The target is TPR repeat-containing protein 08 from Orientia tsutsugamushi: MNELGHNQEAIKNYDIAIKYKPDFAVAYHAKGNALKNLEKLLEAIENYDQAILYRPNYADHYNSKGIALNELGRHQEAMESYNLAIKYDSDNVYAYQLANELAKKIKKSNLRIITD

The starting antibody Fv, with heavy (H:) and light (L:) chains each numbered sequentially, was: VH: QVQLVQSGAEVKKPGASVKVSCKASGYSFSRSNFSWVRQAPGQGIEWMGWIVVHKGYTNYAQKVQGRVTMTTDRSTSTAYMDLRSLRSDDTAVYYCARAQQSSPDYEYDKEHKDVWGQGTTVTVSS VL: DVVMTQSPLSLPVTLGQPASISCRSSQSPEEFFLFHHVNWFQQRPGQSPRRLIYKTSDRASGVPDRFSGSGSGTDFTLKISRVEAEDVGFYYCMQRTLDQVTFGGGTKVEIK

Modelled complex:
């Protein structure tokens, strides 16, 4: 369902939903996901930030934002986003998984620098 | 209402494998995260691992790493834990669990509520 | 790596009196993990565990207000302000790290 043409059509539908309900966090999050699938990472983050604005206590907004930040190489910001997901839902094992994988990536990069 | 129903008790010999099932009733299976724990007779609770259903990501307790595989079947809304190379100290009651999680669609579900399976007794004896 | 040490291991209590269970984590908060929380579980005889406390001090749904949790850093406490007969059973603390979950060894609460 997430082919390029389907993502573009989904964005149009989410824009309609947002027009009718400008504080609809679900629509911003879904639009962010579609934009991320189109590799428009900065636009995806803007939409995740809108979702967070209207519903700041839903952990998966922060997980999705962190994933997009990580893909941009903004690792410290991604970790902060995952920690916010954990703050709002300490049972969100997906957030722990995401943070753990990022921590390994950072640690591996730091080790390589040290040995050079 | 979410319920977790586990498979029945099993008796196994050392060296065998066991696969415990945990069937969820509820519509959020693909967005669920499941944890498995066990409790040996007269002992405390020991974490076995977790699985993130929609990504298939797993983390396993170090003590059972290499012997356990956790999987799901979305068509039957069932989580599985497969434990191989059984030993007598694997004798335990095995539980699956998930925490109730909020979502954009369930804004009014603000309370934390765990759902636990009833437990599956696995006995490993020669 | 993380060890959760509970004390006492056995706690005989008089009905209506307070009870207190301690849990100590062997690990300080990780460099990347800004929030360090403990959960408390109750297991009545013959039943599955149930969560009493999450995020160190928040009561789970349906848990009576006689249960309270507190603590920070590596030291955490579960208190029962007035023990009732239904409180008999085992109590476990639990902590998540980024990739592991560790339970304490348990505390048996029984009426003397």
């Amino acid at each position: 369902m997430n082919e390029l043409g389907h993502n573009q059509e989904a964005i149009k539908n989410y824009d309609i939903a947002i027009k009718y309900k400008p504080d609809f966090a679900v629509a911003y999050h879904a639009k962010g996901n579609a934009l991320k699938n189109l590799e428009k990472l900065l636009e995806a983050i803007e939409n995740y930030d809108q979702a967070i604005l209207y519903r700041p206590n839903y952990a998966d907004h922060y997980n999705s934002k962190g994933i997009a930040l990580n893909e941009l190489g903004r690792h410290q910001e991604a970790m902060e986003s995952y920690n916010l997901a954990i703050k709002y839902d300490s049972d969100n094992v997906y957030a722990y998984q995401l943070a753990n994988e990022l921590a390994k990536k950072i640690k591996k990069s730091n080790l390589r620098i040290i040995t050079d | 209402q979410v319920q977790l129903v586990q498979s029945g008790a099993e008796v196994k010999k050392p060296g065998a494998s066991v696969k415990v099932s945990c069937k969820a009733s509820g519509y959020s299976f693909s967005r669920s995260n499941f944890s498995w724990v066990r409790q040996a007779p007269g002992q405390g609770i020991e974490w076995m691992g977790w699985i993130v259903v929609h990504k298939g990501y797993t983390n396993y307790a170090q003590k059972v790493q290499g012997r356990v595989t956790m999987t799901t079947d979305r068509s039957t809304s069932t989580a599985y834990m497969d434990l191989r190379s059984l030993r007598s100290d694997d004798t335990a009651v095995y539980y699956c669990a998930r925490a109730q999680q909020s979502s954009p669609d369930y804004e009014y579900d603000k309370e934390h509520k765990d759902v636990w399976g009833q437990g599956t007794t696995v006995t490993v004896s020669s | 790596d993380v060890v959760m040490t509970q004390s006492p291991l056995s706690l005989p209590v008089t009905l209506g009196q307070p009870a207190s269970i301690s849990c100590r984590s062997s690990q300080s908060p990780e460099e990347f993990f800004l929030f360090h929380h403990v959960n408390w579980f109750q297991q009545r005889p013959g039943q599955s565990p149930r969560r009493l406390i999450y995020k160190t001090s928040d009561r789970a749904s349906g848990v009576p207000d006689r249960f309270s949790g507190s603590g920070s850093g590596t030291d955490f406490t579960l208190k029962i302000s007035r023990v009732e007969a239904e409180d008999v059973g085992f109590y476990y603390c639990m902590q998540r790290t980024l990739d592991q979950v560790t339970f304490g060894g348990g505390t048996k609460v029984e009426i003397k």

Every structure and binding outcome described here was computed rather than measured.

The first round made the change L:H37F in CDR-L1, where the histidine had no steady contact with the target. For this variant, predicted affinity improved, and it became the reference. The phenylalanine packed against target S90, as L:K55 now did, although H:N59 and L:D99 lost contacts. A less polar ring probably suited this spot.

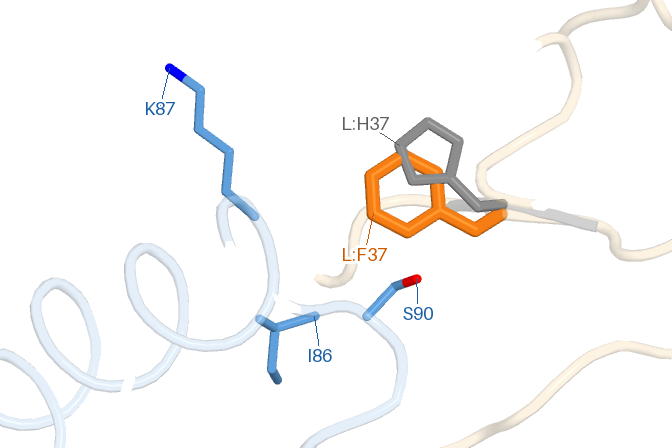
L:H37F beside target I86, K87 and S90, with the old side chain gray, the new one orange and target residues blue. Only one of the repeated predictions is pictured each time, with dashes for its possible hydrogen bonds; the text follows the consensus of the predictions, so the two can differ.

Next came H:T58H and H:Y106H, replacing residues that grazed target Q97 and R55, respectively. Relative to the reference, the pair made an equivalent binder in the prediction, and neither was kept. Both histidines remained peripheral, which may explain the tolerance.

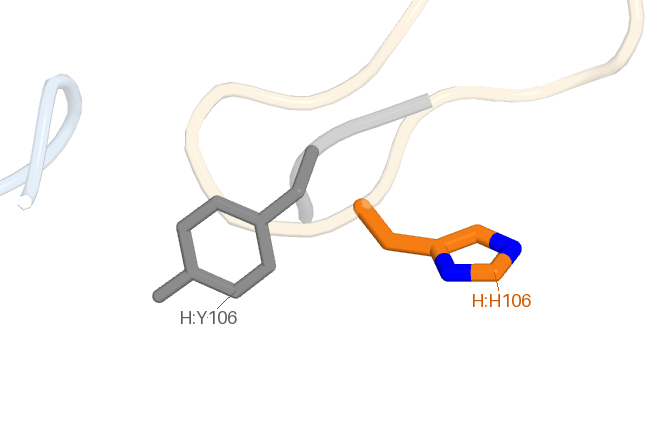
H:Y106H, with the old binder overlaid on the new pose and no target residue close enough to draw.

In CDR-H3, H:Q100R replaced a residue without steady contact, and H:D105W one that brushed target R55. Binding was expected to be stronger than the reference's, and both were carried forward. The arginine found no steady partner, but the tryptophan packed against target F24 and V26. Covering these hydrophobic residues was the likelier benefit, though neither change was tested alone.

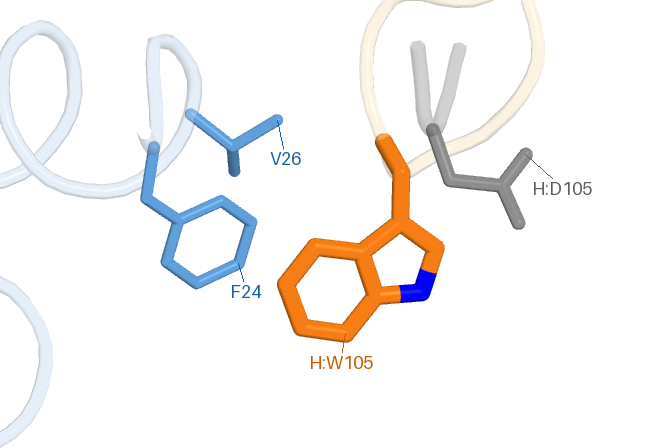
H:D105W with target F24 and V26.

The following round combined H:T58V, L:F37Q and L:D99S. The phenylalanine had rested on target S90, while the threonine and aspartate only skimmed Q97 and N100. Predicted affinity declined, and the reference stood. Glutamine scarcely reached S90, and L:F35 lost its contact with target N83, suggesting looser CDR-L1 packing.

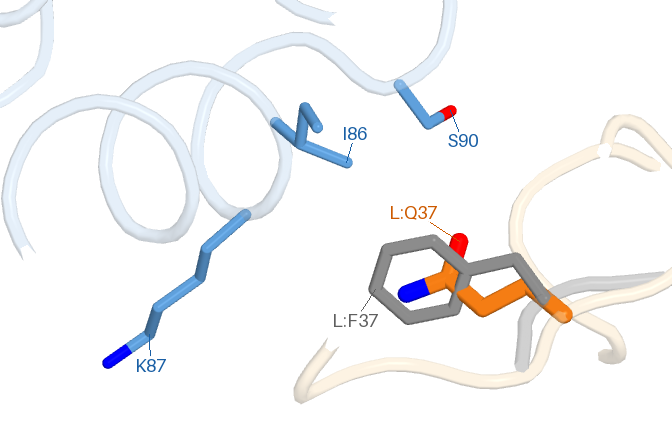
L:F37Q with target I86, K87 and S90.

H:Y106V, L:R96Q and L:T97S followed. In CDR-L3, L:R96 had formed a salt bridge with target D91, hydrogen-bonded to the S90 backbone and packed on Y96; the other two made glancing contacts. The changes gave a poorer predicted binder and were dropped. Glutamine retained only the packing, and H:W50 and H:V52 lost contacts. Those losses apparently outweighed a new backbone hydrogen bond from H:V106 to target R55.

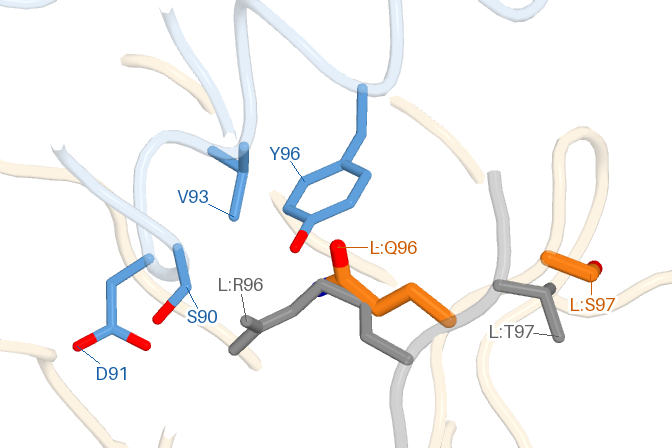
L:R96Q and L:T97S with target S90, D91, V93 and Y96.

L:F35Q replaced a ring lying against target N83 and K87. Expected binding was on par with the reference's, which was retained. Glutamine packed on target I86 and K87, and L:F37 also reached K87, so an aromatic residue seemed unnecessary at L:35.

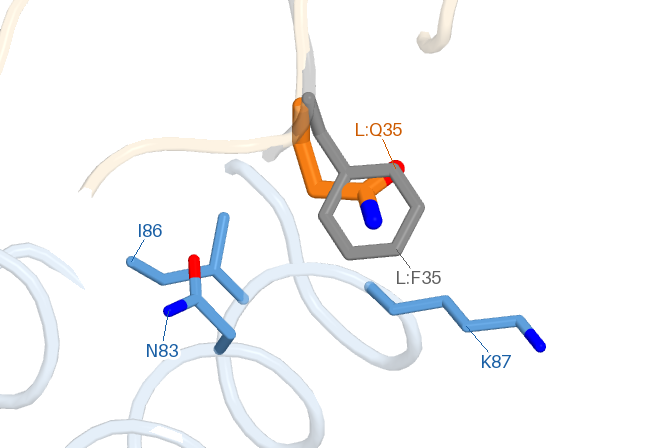
L:F35Q with target N83, I86 and K87.

Another round joined H:Y106F and H:E107I, both at residues brushing target R55, with L:K55Y in CDR-L2. That lysine had hydrogen-bonded to the target's K87 backbone and packed on S90. Predicted affinity fell sharply, and all three were discarded. Tyrosine merely packed on K87, and neither new heavy-chain residue held a contact. Losing the hydrogen bond and the acidic group near R55 may both have mattered.

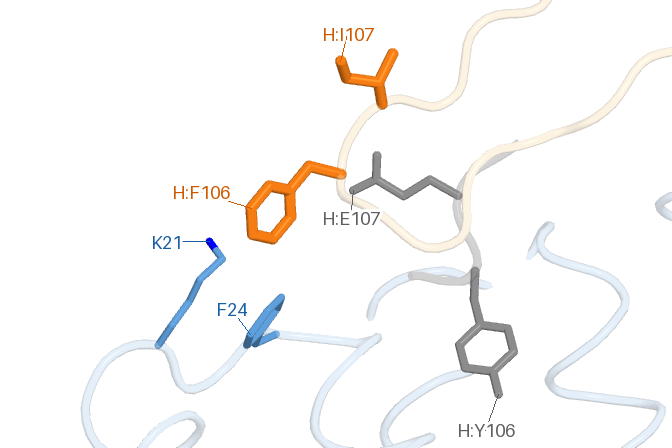
H:Y106F and H:E107I near target K21 and F24, with the old binder overlaid on the new pose.

L:F37H restored histidine where phenylalanine had packed on target S90. This made a poorer binder in the model, so phenylalanine stayed. Histidine also packed on S90 this time, so contacts alone did not explain the difference; greater hydrophobicity plausibly favored phenylalanine.

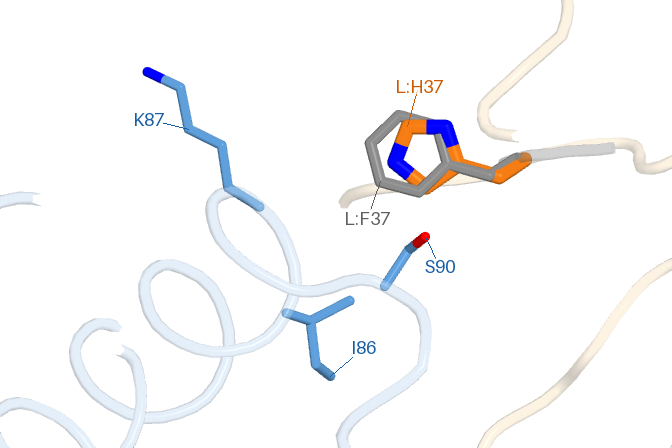
L:F37H with target I86, K87 and S90.

H:R31A and H:N33G in CDR-H1 were then tried with H:Y106F. The asparagine had packed on target V93, while the arginine and tyrosine grazed D60 and R55. Binding was expected to be weaker, and the reference remained. Glycine hardly met V93, the other replacements held no contact, and H:W50 lost a hydrogen bond to target Q97. Trimming side chains probably left this edge less supported.

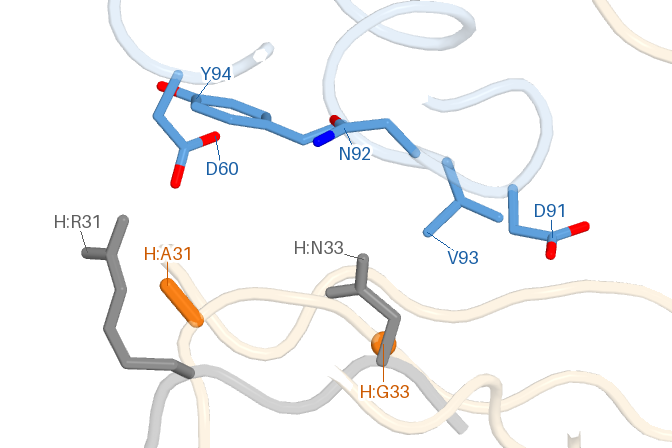
H:N33G and H:R31A with target D60, D91, V93 and Y94.

The next changes were H:Y57F, L:R96F and L:L98I. The tyrosine had packed on target Y94 and Q97, the arginine had engaged S90, D91 and Y96, and the leucine had covered A99 and N100. Modelled affinity declined, and none was kept. H:F57 preserved its contacts, but L:I98 barely reached N100. L:F96 packed on V93 and Y96 without the salt bridge or hydrogen bond, again suggesting that packing could not replace arginine's polar interactions.

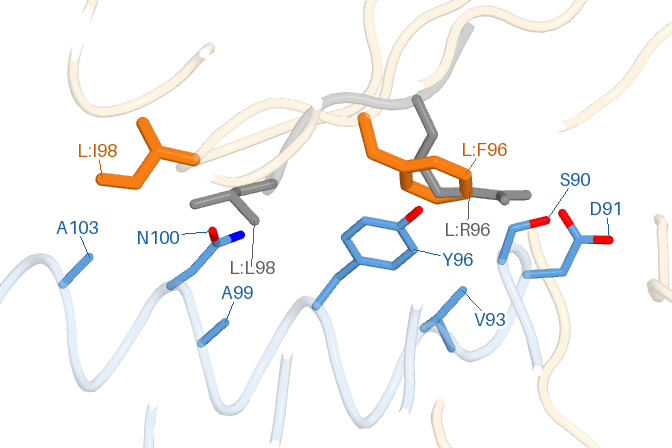
L:R96F and L:L98I with target S90, D91, V93, Y96, A99 and N100.

H:V52I and H:Y57L in CDR-H2 came with H:S102P in CDR-H3. The valine had packed on target V93 and Y94, the tyrosine on Y94 and Q97, and the serine on nothing consistently. Together they made a better predicted binder, which became the reference. Isoleucine kept both contacts, leucine kept Y94, and proline reached target Y58, while H:W50 traded its Y96 contact and Q97 hydrogen bond for packing on Q97. Closer hydrophobic fit or a stiffer loop could have helped, but the contributions were not separated.

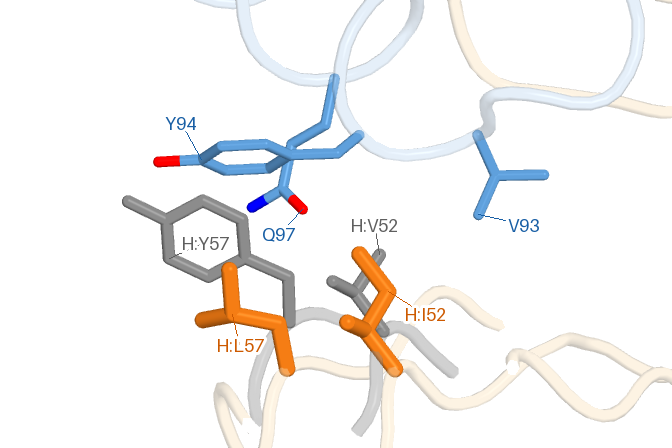
H:V52I and H:Y57L with target V93, Y94 and Q97.

L:F33Y, L:L34V and L:L98K altered residues that had met target I86 and Y96, N83, and A99 and N100, respectively. Expected binding was weaker, so the reference was unchanged. Tyrosine lost both packing partners, perhaps because its hydroxyl was poorly accommodated. Valine lost the backbone hydrogen bond to N83, and lysine no longer covered A99.

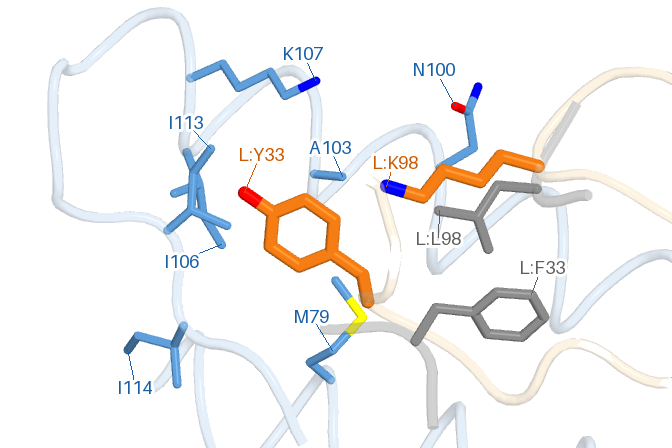
L:F33Y and L:L98K with target M79, N100, A103 and I106.

H:I52S, H:L57F and L:T97V were tried together. The isoleucine had covered target V93 and Y94, the leucine had touched Y94, and the threonine had skimmed Y96. Predicted affinity dropped, and the set was rejected. Serine and valine held no steady contact. Phenylalanine spread across V93, Y94 and Q97, and salt bridges appeared elsewhere, but these apparently could not offset lost packing at H:52 and other sites.

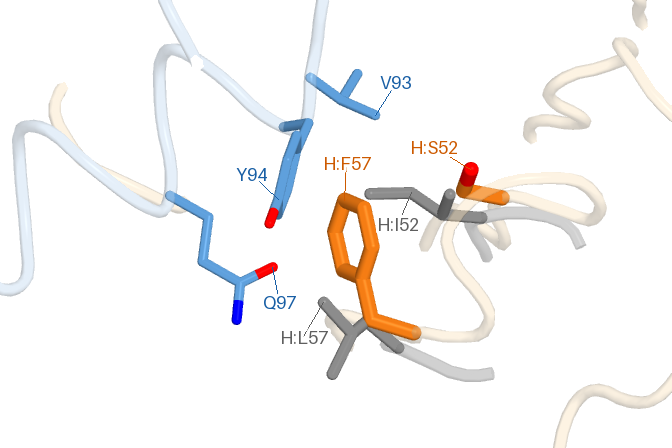
H:L57F and H:I52S with target V93, Y94 and Q97.

H:N33P, H:L57R and L:F35M replaced residues packing on target V93, Y94, and N83 and K87, respectively. They gave an equivalent predicted binder and were not adopted. Proline kept V93, methionine lay on I86 and K87, and arginine retained Y94 while adding a hydrogen bond to Q97 and a salt bridge with target E101. The cost of desolvating those polar groups may have cancelled their benefit.

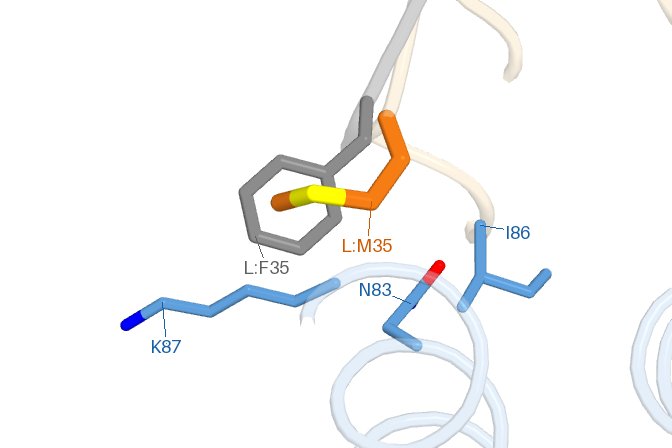
L:F35M with target N83, I86 and K87.

The best design carried H:V52I, H:Y57L, H:Q100R, H:S102P, H:D105W and L:H37F, and was predicted to bind far better than the start: VH: QVQLVQSGAEVKKPGASVKVSCKASGYSFSRSNFSWVRQAPGQGIEWMGWIIVHKGLTNYAQKVQGRVTMTTDRSTSTAYMDLRSLRSDDTAVYYCARARQPSPWYEYDKEHKDVWGQGTTVTVSS VL: DVVMTQSPLSLPVTLGQPASISCRSSQSPEEFFLFHFVNWFQQRPGQSPRRLIYKTSDRASGVPDRFSGSGSGTDFTLKISRVEAEDVGFYYCMQRTLDQVTFGGGTKVEIK

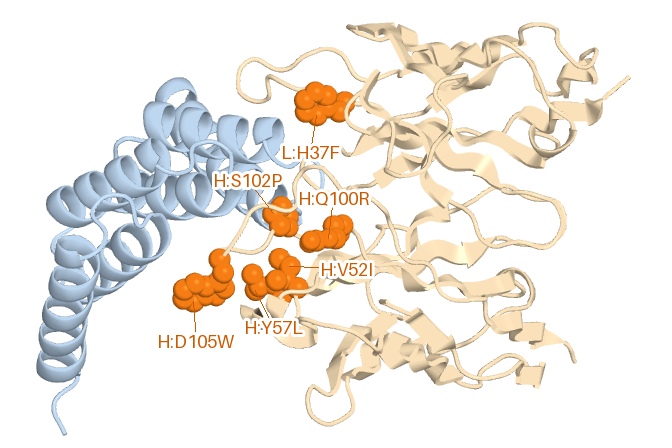
The final complex, with the target pale blue, the binder pale orange and changed side chains as orange spheres.

Against this target, the predictions favored hydrophobic packing around a few polar anchors. L:F37 against target K87 and S90 had the most direct support. From combined changes, they also favored a large ring at H:105 over F24 and V26, proline at H:102 against Y58, an aliphatic residue at H:52 over V93 and Y94, L:F33 against I86 and Y96, and L:L98 over A99 and N100.

The anchors to preserve appeared to be L:R96, paired with target D91 and the S90 backbone, L:K55 at the K87 backbone, and H:E107, which bridged to R55 in the final model. L:35 and H:57 tolerated varied side chains. The predictions disfavored variants that stripped these anchors, put histidine or glutamine at L:37, or shrank H:33 or H:52 away from V93.